# Designing a nanobody against acyl-CoA thioesterase

Target, acyl-CoA thioesterase: MEFRTRKLIKPEDLNAGHTLFGGQLLKWIDEEAAIYAMCQLNNRRVTTKFMSEINFISPARLGDVVEIGIETTKIGITSITFKCEARVKDSEKAIIQIDEIVFVNLNENGVPTPHKKNKL

Starting nanobody, numbered sequentially along the chain: QVKLQQSGGGLVQPGGSLRLSCAASESITGNYVVGWYRQAPGNQRELVATISSDGKTDYADSVKGRFTISRDNAKNTVYLQMNNLEPGDTAVYYCNLEDIPRLPRIEDYWGQGTQVTVSS

A model of the two together, with the target as the first chain:
């Protein structure tokens, strides 16, 4: 798994307890996973279908750099599935793990359509 | 669990025809795609044809005009009609089903494989 995306935690990213807000982290992950799907499928028309087994493991704090790693685990006919981890860059402590994020390939009318990516 | 049972195949002369069948063990309703793949020894598994639940079909360039994918909803069965067969069509043929609404909870299912041999 390669960690190619980095986010610096800023004051506006925190919850009332002064740790990274989980909703902000999920937003960063969904954005990064969507970009990764677009690249893997060579298509800008993708949609998040499913995200499961979201496990918040440890907090991240102001001034931490968050790394996001994404790995393809399955290639369907119209779909692609990833696993994801976000971690603190310097300690490599896991912040969150997501077992399955599924994206579906769409045609110009927003309808699921086969992609051309080979099976694993 | 959905199971895919394949039938048909065998040995045929160049120019001959075969029909492959892929029967699902239960009714799949809603939005799905079935794909036929083939794999010759030493090669990657390649997509040959797809049929979506709305009846839309697509074909690999190497088989266009010779192969026809179709389905019989009453029998939960998808067919691949292969005409004007060539030695290059020799491979193990696999069917694969993707039930889009149930991703990822319904796994991609593969049929057991059917040998097609085209020789003089």
């Amino acid at each position: 798994m390669e960690f190619r995306t980095r986010k610096l935690i800023k004051p506006e990213d925190l919850n009332a307890g002064h740790t990274l807000f989980g909703g902000q982290l999920l937003k960063w992950i969904d954005e990064e996973a969507a970009i990764y799907a677009m690249c893997q499928l060579n298509n800008r028309r993708v949609t998040t279908k499913f995200m499961s087994e979201i496990n918040f493991i440890s907090p991240a704090r102001l001034g931490d750099v968050v790394e996001i790693g994404i790995e393809t685990t399955k290639i369907g006919i119209t779909s692609i599935t990833f696993k994801c981890e976000a971690r603190v860059k310097d300690s490599e402590k896991a912040i969150i793990q997501i077992d399955e994020i599924v994206f579906v390939n769409l045609n110009e009318n927003g309808v699921p359509t086969p992609h051309k990516k080979n099976k694993l | 669990q959905v199971k895919l049972q394949q039938s048909g195949g065998g040995l045929v002369q160049p120019g001959g025809s075969l029909r492959l069948s892929c029967a699902a063990s239960e009714s799949i309703t809603g939005n799905y795609v079935v794909g036929w793949y083939r794999q010759a020894p030493g090669n990657q598994r390649e997509l040959v044809a797809t049929i979506s639940s709305d009846g839309k079909t697509d074909y690999a360039d190497s088989v266009k005009g010779r192969f026809t994918i179709s389905r019989d909803n009453a029998k939960n069965t998808v067919y691949l009609q292969m005409n004007n067969l060539e030695p290059g069509d020799t491979a193990v043929y696999y069917c694969n089903l993707e039930d889009i609404p149930r991703l990822p909870r319904i796994e991609d299912y593969w049929g057991q494989g059917t040998q097609v041999t085209v020789s003089s």

All structures and binding outcomes here are computed, and none has been tested by experiment.

## Round 1

What do Gly35Ile in CDR1 and Asn96Leu and Leu103Phe in CDR3 do to the starting nanobody?

Prediction: They are predicted to diminish binding. The pose shifts, with Ile35 reaching target Pro114 and Phe103 leaving target Val102 for Glu53 and Glu100. Leu96 meets target Ile77, but its nonpolar side chain cannot keep asparagine's hydrogen bond to target Lys119. The start remains the working design.

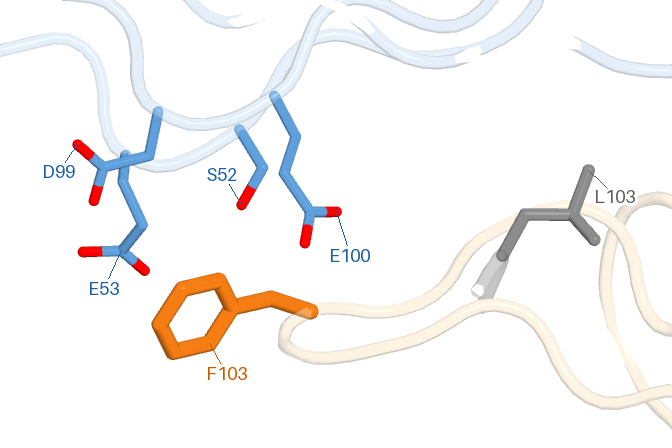
Leu103Phe near target Glu53 and Glu100, with the old binder laid onto the new pose: old side chain gray, new orange, target blue. Throughout, dashed lines are the polar contacts of just the one model drawn; the text follows the consensus of the predictions, so the two can differ.

## Round 2

How do the CDR3 replacements Glu98Gln, Glu107Asp and Asp108Thr fare?

Prediction: Binding is predicted to diminish sharply, and no reliable pose emerges. In the working design, Glu98 hydrogen-bonds to the backbone of target Ile77 and Thr78 and to the Thr78 and Ser79 side chains, while Glu107 and Asp108 form salt bridges with target Lys74. Removing two charges and shortening the third acid may disturb both attachments.

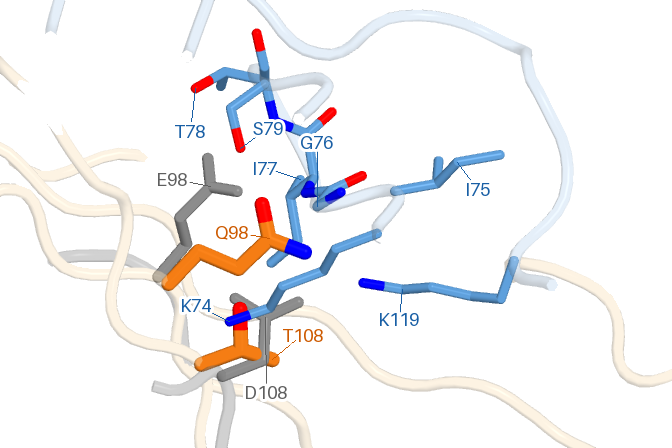
Glu98Gln and Asp108Thr laid onto the earlier pose, near target Lys74 to Ser79.

## Round 3

What follows from Val34Thr in CDR1 with Ile100Leu and Pro101Ile in CDR3?

Prediction: The set is predicted to diminish binding and is dropped. Position 34 still only grazes target Ile77. Leu100 keeps target Pro112 and adds a backbone hydrogen bond to target Lys49, while position 101 loses its faint Lys49 contact. These small changes explain little, though losing proline may loosen the loop.

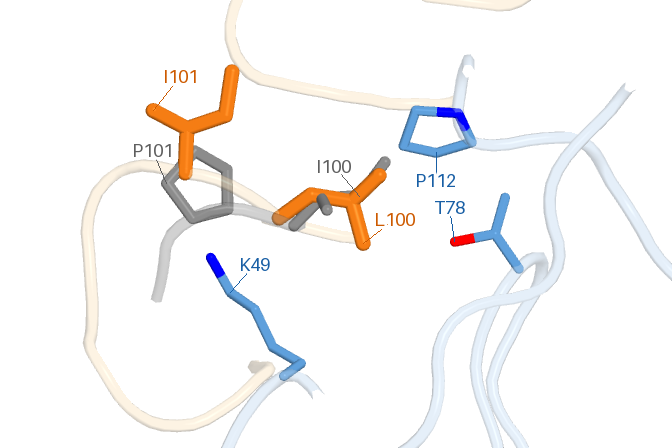
Ile100Leu and Pro101Ile with target Lys49, Thr78 and Pro112.

## Round 4

What happens with Glu98His, Leu103Ile and Glu107Asp, all in CDR3?

Prediction: These are predicted to diminish binding greatly, leaving the pose uncertain. Histidine's ring probably cannot reproduce Glu98's hydrogen bonds to target Ile77, Thr78 and Ser79. The contacts of Leu103 with target Val102 and Glu107 with target Lys74 may also suffer. The working design stands.

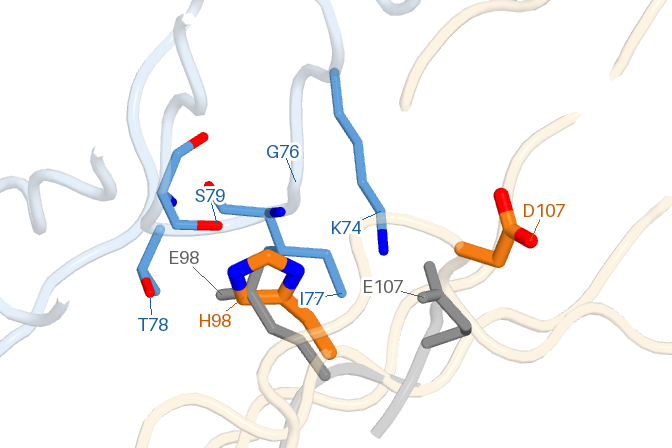
Glu98His and Glu107Asp laid onto the earlier pose, near target Lys74 and Gly76 to Ser79.

## Round 5

How does the nanobody respond to Val33Ser in CDR1 plus Asn96Tyr and Leu103Val in CDR3?

Prediction: The trio is predicted to diminish binding steeply and is discarded. Val33 had rested against target Ile77 and Thr78, Asn96 had bonded to target Lys119, and Leu103 had touched target Val102. Without a dependable new pose, the effects of two smaller side chains and one bulkier one cannot be separated.

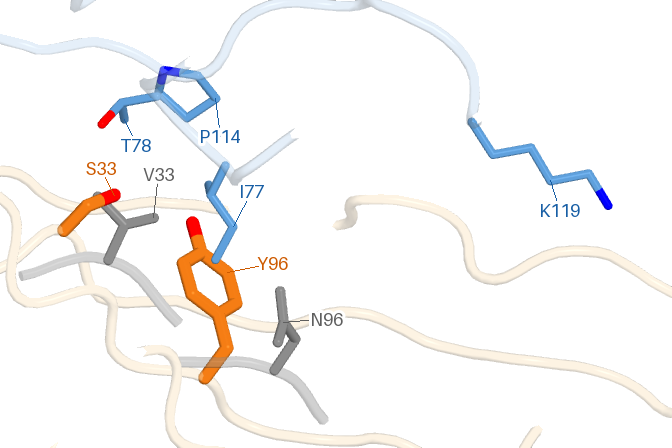
Val33Ser and Asn96Tyr with target Ile77, Thr78 and Lys119.

## Round 6

What about Thr50Ile in CDR2 with Ile100Leu and Leu103Ile in CDR3?

Prediction: Binding is predicted to diminish, so the start is retained. The original residues lie against target Pro114, Pro112 and Val102, respectively. Although all three replacements are hydrophobic, no trustworthy pose results, suggesting that shape matters as well as greasiness.

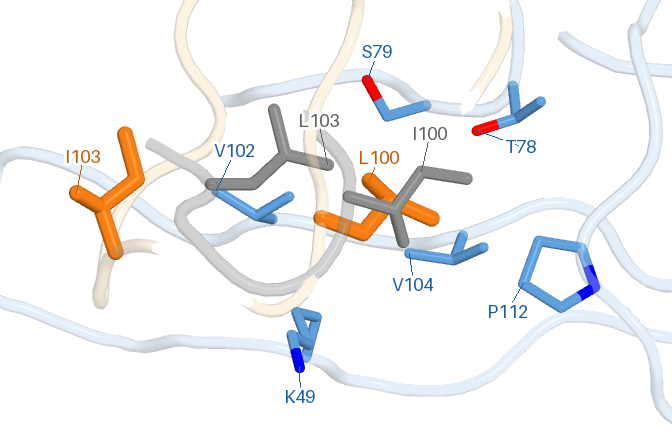
Ile100Leu and Leu103Ile with target Lys49, Val102, Val104 and Pro112.

## Round 7

What comes of Asp58Glu in CDR2 with Pro104Gly and Asp108Phe in CDR3?

Prediction: Together they are predicted to boost binding greatly, and this becomes the working design. The longer Glu58 reaches target Pro114, where aspartate had no steady contact. Gly104 gives up proline's packing against target Phe50 and Val102 but may free the loop. Phe108 trades a salt bridge for packing on target Lys74 and Gly76, plausibly because lysine's hydrocarbon stem and glycine's exposed backbone suit a flat ring. Framework Leu47 also gains contacts with target Ile77, Asn118 and Leu120.

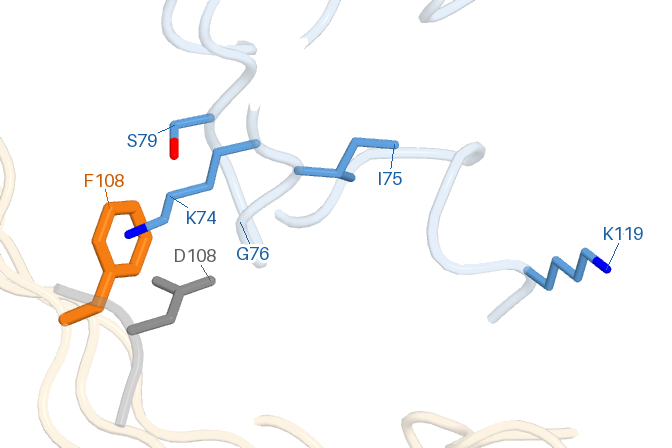
Asp108Phe beside target Lys74, Ile75 and Gly76.

## Round 8

Where do Val33Ile in CDR1 and Gly104Ser and Ile106Pro in CDR3 lead?

Prediction: They are predicted to diminish binding and are not kept. The larger Ile33 adds target Pro114 to its contacts, but Leu47 loses target Ile77 and Leu120. Ser104, like glycine, only brushes target Lys49 and Phe50. Pro106 keeps target Val102 while losing Lys49, and its ring may constrain the loop unfavorably.

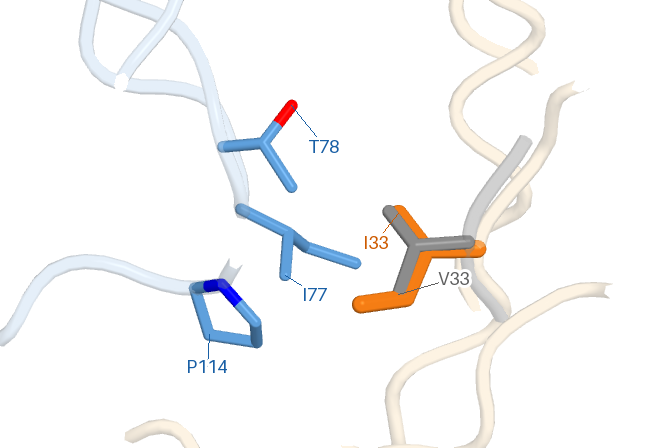
Val33Ile with target Ile77, Thr78 and Pro114.

## Round 9

What is the effect of Val34Phe in CDR1, Glu58Phe in CDR2 and Arg102Trp in CDR3?

Prediction: The three aromatics are predicted to diminish binding, and the working design stays. Phe34 still skims target Ile77, Phe58 still meets target Pro114, and Trp102 retains a backbone hydrogen bond to target Lys49. The rings find no new partners, and the contacts leave the decline unexplained.

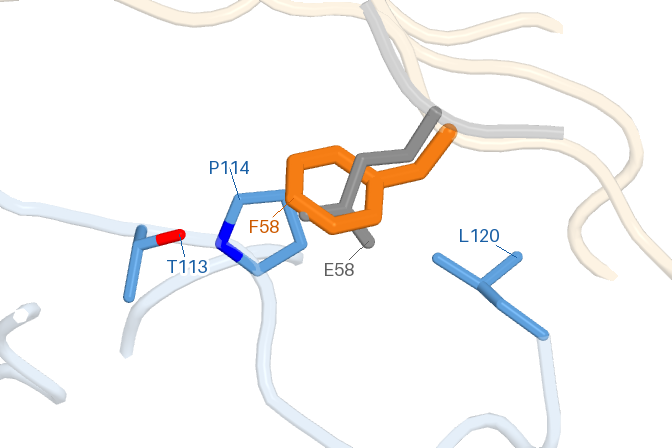
Glu58Phe near target Thr113, Pro114 and Leu120.

## Round 10

How do Ser52Thr in CDR2 and Arg105Ser and Ile106Val in CDR3 perform?

Prediction: This combination is predicted to boost binding and becomes the working design. Threonine's extra methyl may explain its closer packing on target Pro114. Ser105 stays against target Phe50, exchanges arginine's salt bridge with target Glu100 for a hydrogen bond, and loses the bond to target Ser52. Val106 keeps target Val102 and swaps Lys49 for Ser79. Smaller side chains may seat CDR3 better: Gly104 takes over Arg102's backbone bond to target Lys49.

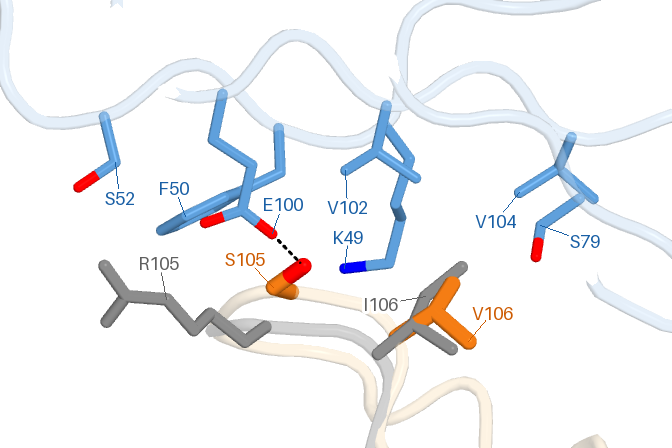
Arg105Ser and Ile106Val with target Phe50, Ser79, Glu100 and Val102.

## Round 11

What do Glu98Lys, Ile100Ser and Leu103Tyr do in CDR3?

Prediction: They are predicted to diminish binding severely, with no credible pose, and are rejected. Lysine's positive side chain cannot accept the hydrogen bonds that Glu98 likely receives from target Ile77, Thr78 and Ser79. Serine also removes hydrophobic bulk that met target Lys49 and Pro112. Leu103 had only grazed target Lys49.

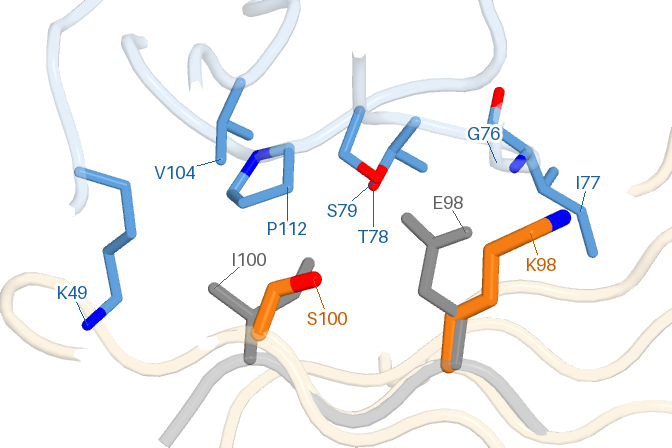
Glu98Lys and Ile100Ser laid onto the earlier pose, near target Lys49, Ile77 to Ser79 and Pro112.

## Round 12

How does CDR3 take Arg102Ser, Gly104Ser and Ser105Arg?

Prediction: Binding is predicted to diminish substantially, so none is carried forward. Ser102 gains a backbone bond to target Lys49, Ser104 keeps one, and Arg105 restores the salt bridge with target Glu100. However, Val106 loses target Ser79 and Val102, and Ile100 moves from target Lys49 to Thr78. The polar gains apparently fail to offset disturbed packing.

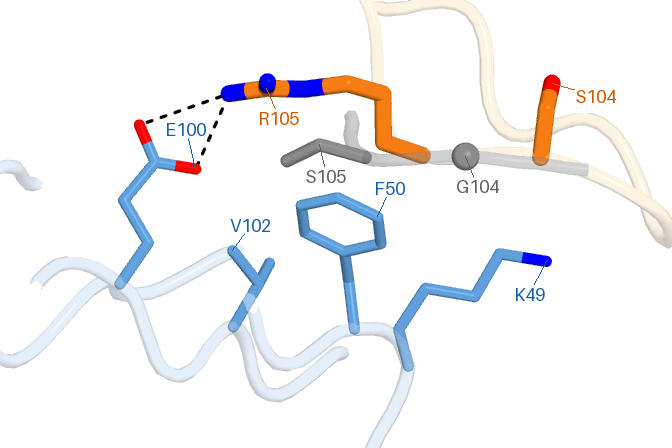
Ser105Arg and Gly104Ser with target Lys49, Phe50 and Glu100.

## Round 13

What results from Val33Leu in CDR1, Thr50Ile in CDR2 and Phe108Tyr in CDR3?

Prediction: The set is predicted to diminish binding heavily and is abandoned. Leu33 adds target Pro114, Ile50 trades target Leu120 for Ile77, and Tyr108 adds a hydrogen bond to target Ser79. Framework Tyr37 loses target Ile77. With both enlarged aliphatic residues pressing on target Ile77 and Pro114, crowding is a possible cause.

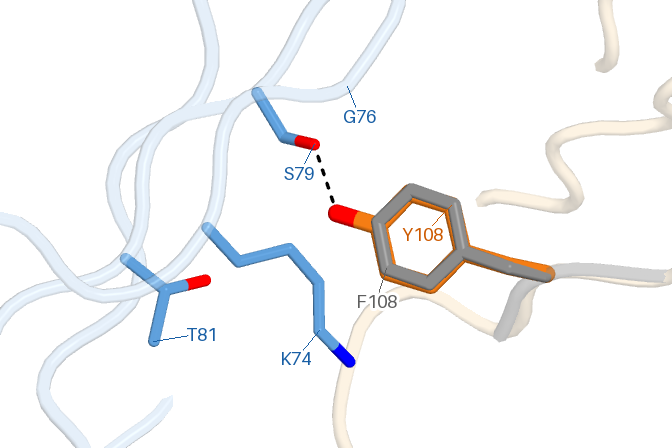
Phe108Tyr with target Lys74, Gly76 and Ser79.

## Round 14

What do Thr50Ser and Glu58Asp in CDR2 bring alongside Ile100Leu in CDR3?

Prediction: Binding is predicted to stay about level, and the working design is unchanged. Ser50 gives up packing on target Pro114 and Leu120, while position 58 remains a marginal contact. Leu100 keeps target Pro112 and exchanges Lys49 for Val104. Threonine's packing at position 50 therefore seems dispensable.

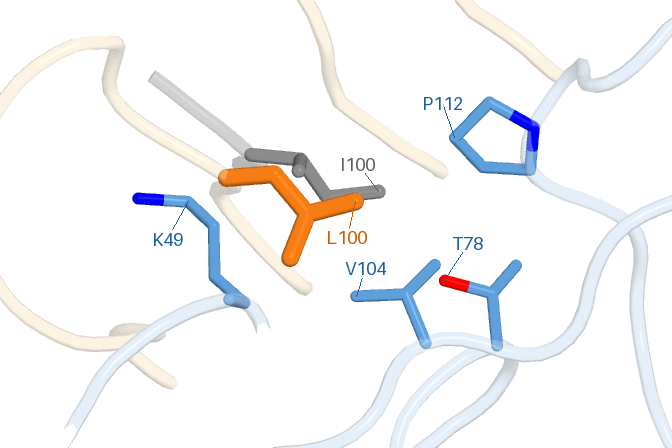
Ile100Leu with target Lys49, Val104 and Pro112.

## Round 15

How do Asp54Gly in CDR2 and Ser105Asn and Phe108Tyr in CDR3 turn out?

Prediction: They are predicted to leave binding essentially unchanged and are not adopted. Gly54 loses a faint contact with target Val111. Asn105, also small and polar, preserves serine's contacts with target Phe50 and Glu100. Tyr108 again bonds to target Ser79 but loses Gly76. Its tolerance here hints that round 13's decline owed more to positions 33 and 50.

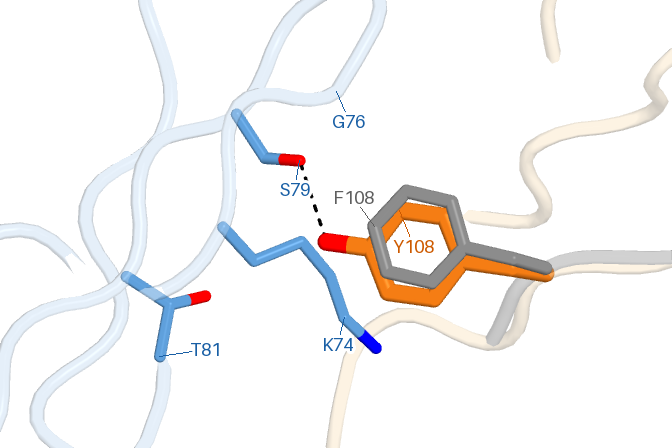
Phe108Tyr near target Lys74, Gly76 and Ser79.

## Round 16

What happens with Val33Ser in CDR1 and Thr50Ala and Lys56Gln in CDR2?

Prediction: These replacements are predicted to boost binding and join the working design. Lys56 had no steady contact, whereas glutamine's amide, both donor and acceptor, hydrogen-bonds to target Asn107, Thr113 and the Pro112 backbone. Ser33 keeps target Ile77 but releases Thr78, and Ala50 leaves target Pro114 and Leu120. Trimming both may let CDR2 settle closer, and Glu58 now reaches target Lys116.

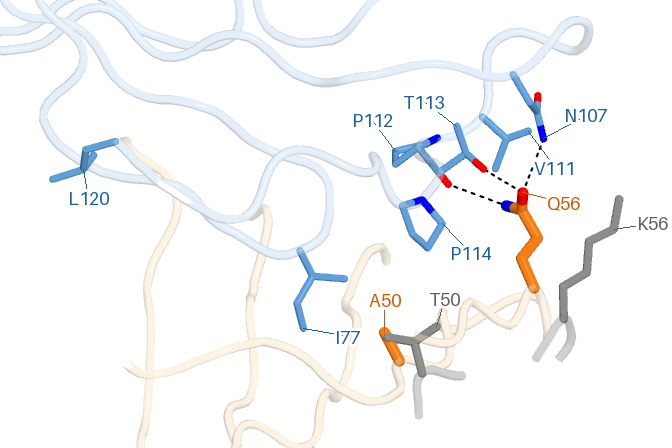
Lys56Gln and Thr50Ala with target Ile77, Asn107 and Pro112 to Pro114.

## What the target favors

The best design combines rounds 7, 10 and 16, and is predicted to bind far better than the start, with a confidently modelled interface.

Final nanobody: QVKLQQSGGGLVQPGGSLRLSCAASESITGNYSVGWYRQAPGNQRELVAAITSDGQTEYADSVKGRFTISRDNAKNTVYLQMNNLEPGDTAVYYCNLEDIPRLGSVEFYWGQGTQVTVSS

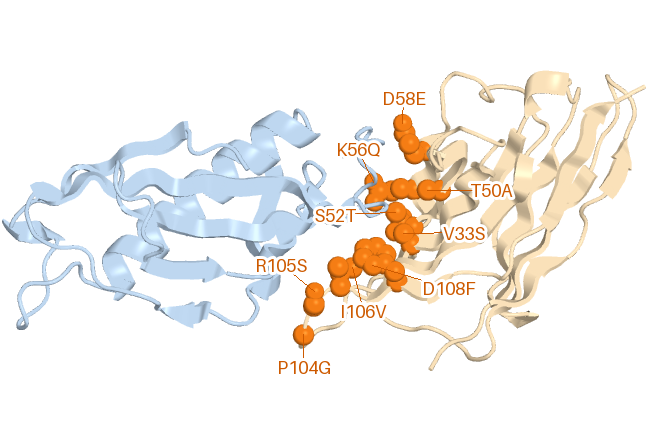
The final complex, with the target pale blue, the binder pale orange and side chains differing from the start as orange spheres.

Because replacements came in groups, individual preferences are inferences. The predictions favor glutamate at binder position 98, hydrogen-bonding to target Ile77, Thr78 and Ser79; every variant replacing it lost a reliable pose. Elsewhere in CDR3, they favor an aromatic at 108 against target Gly76, aliphatic residues at 100 and 106 against target Val104 and Val102, glycine at 104 with a backbone bond to target Lys49, and a small polar residue at 105 beside target Phe50 and Glu100.

In CDR2, they favor threonine at 52 on target Pro114, glutamine at 56 bonding to target Asn107, Pro112 and Thr113, and glutamate at 58 forming a salt bridge with target Lys116.

The predictions argue against enlarging binder positions 33 and 50, putting serine at 104, restoring arginine at 105 or replacing Leu103, despite its sparse contacts. Overall, they favor compact side chains and well-placed hydrogen bonds over added bulk.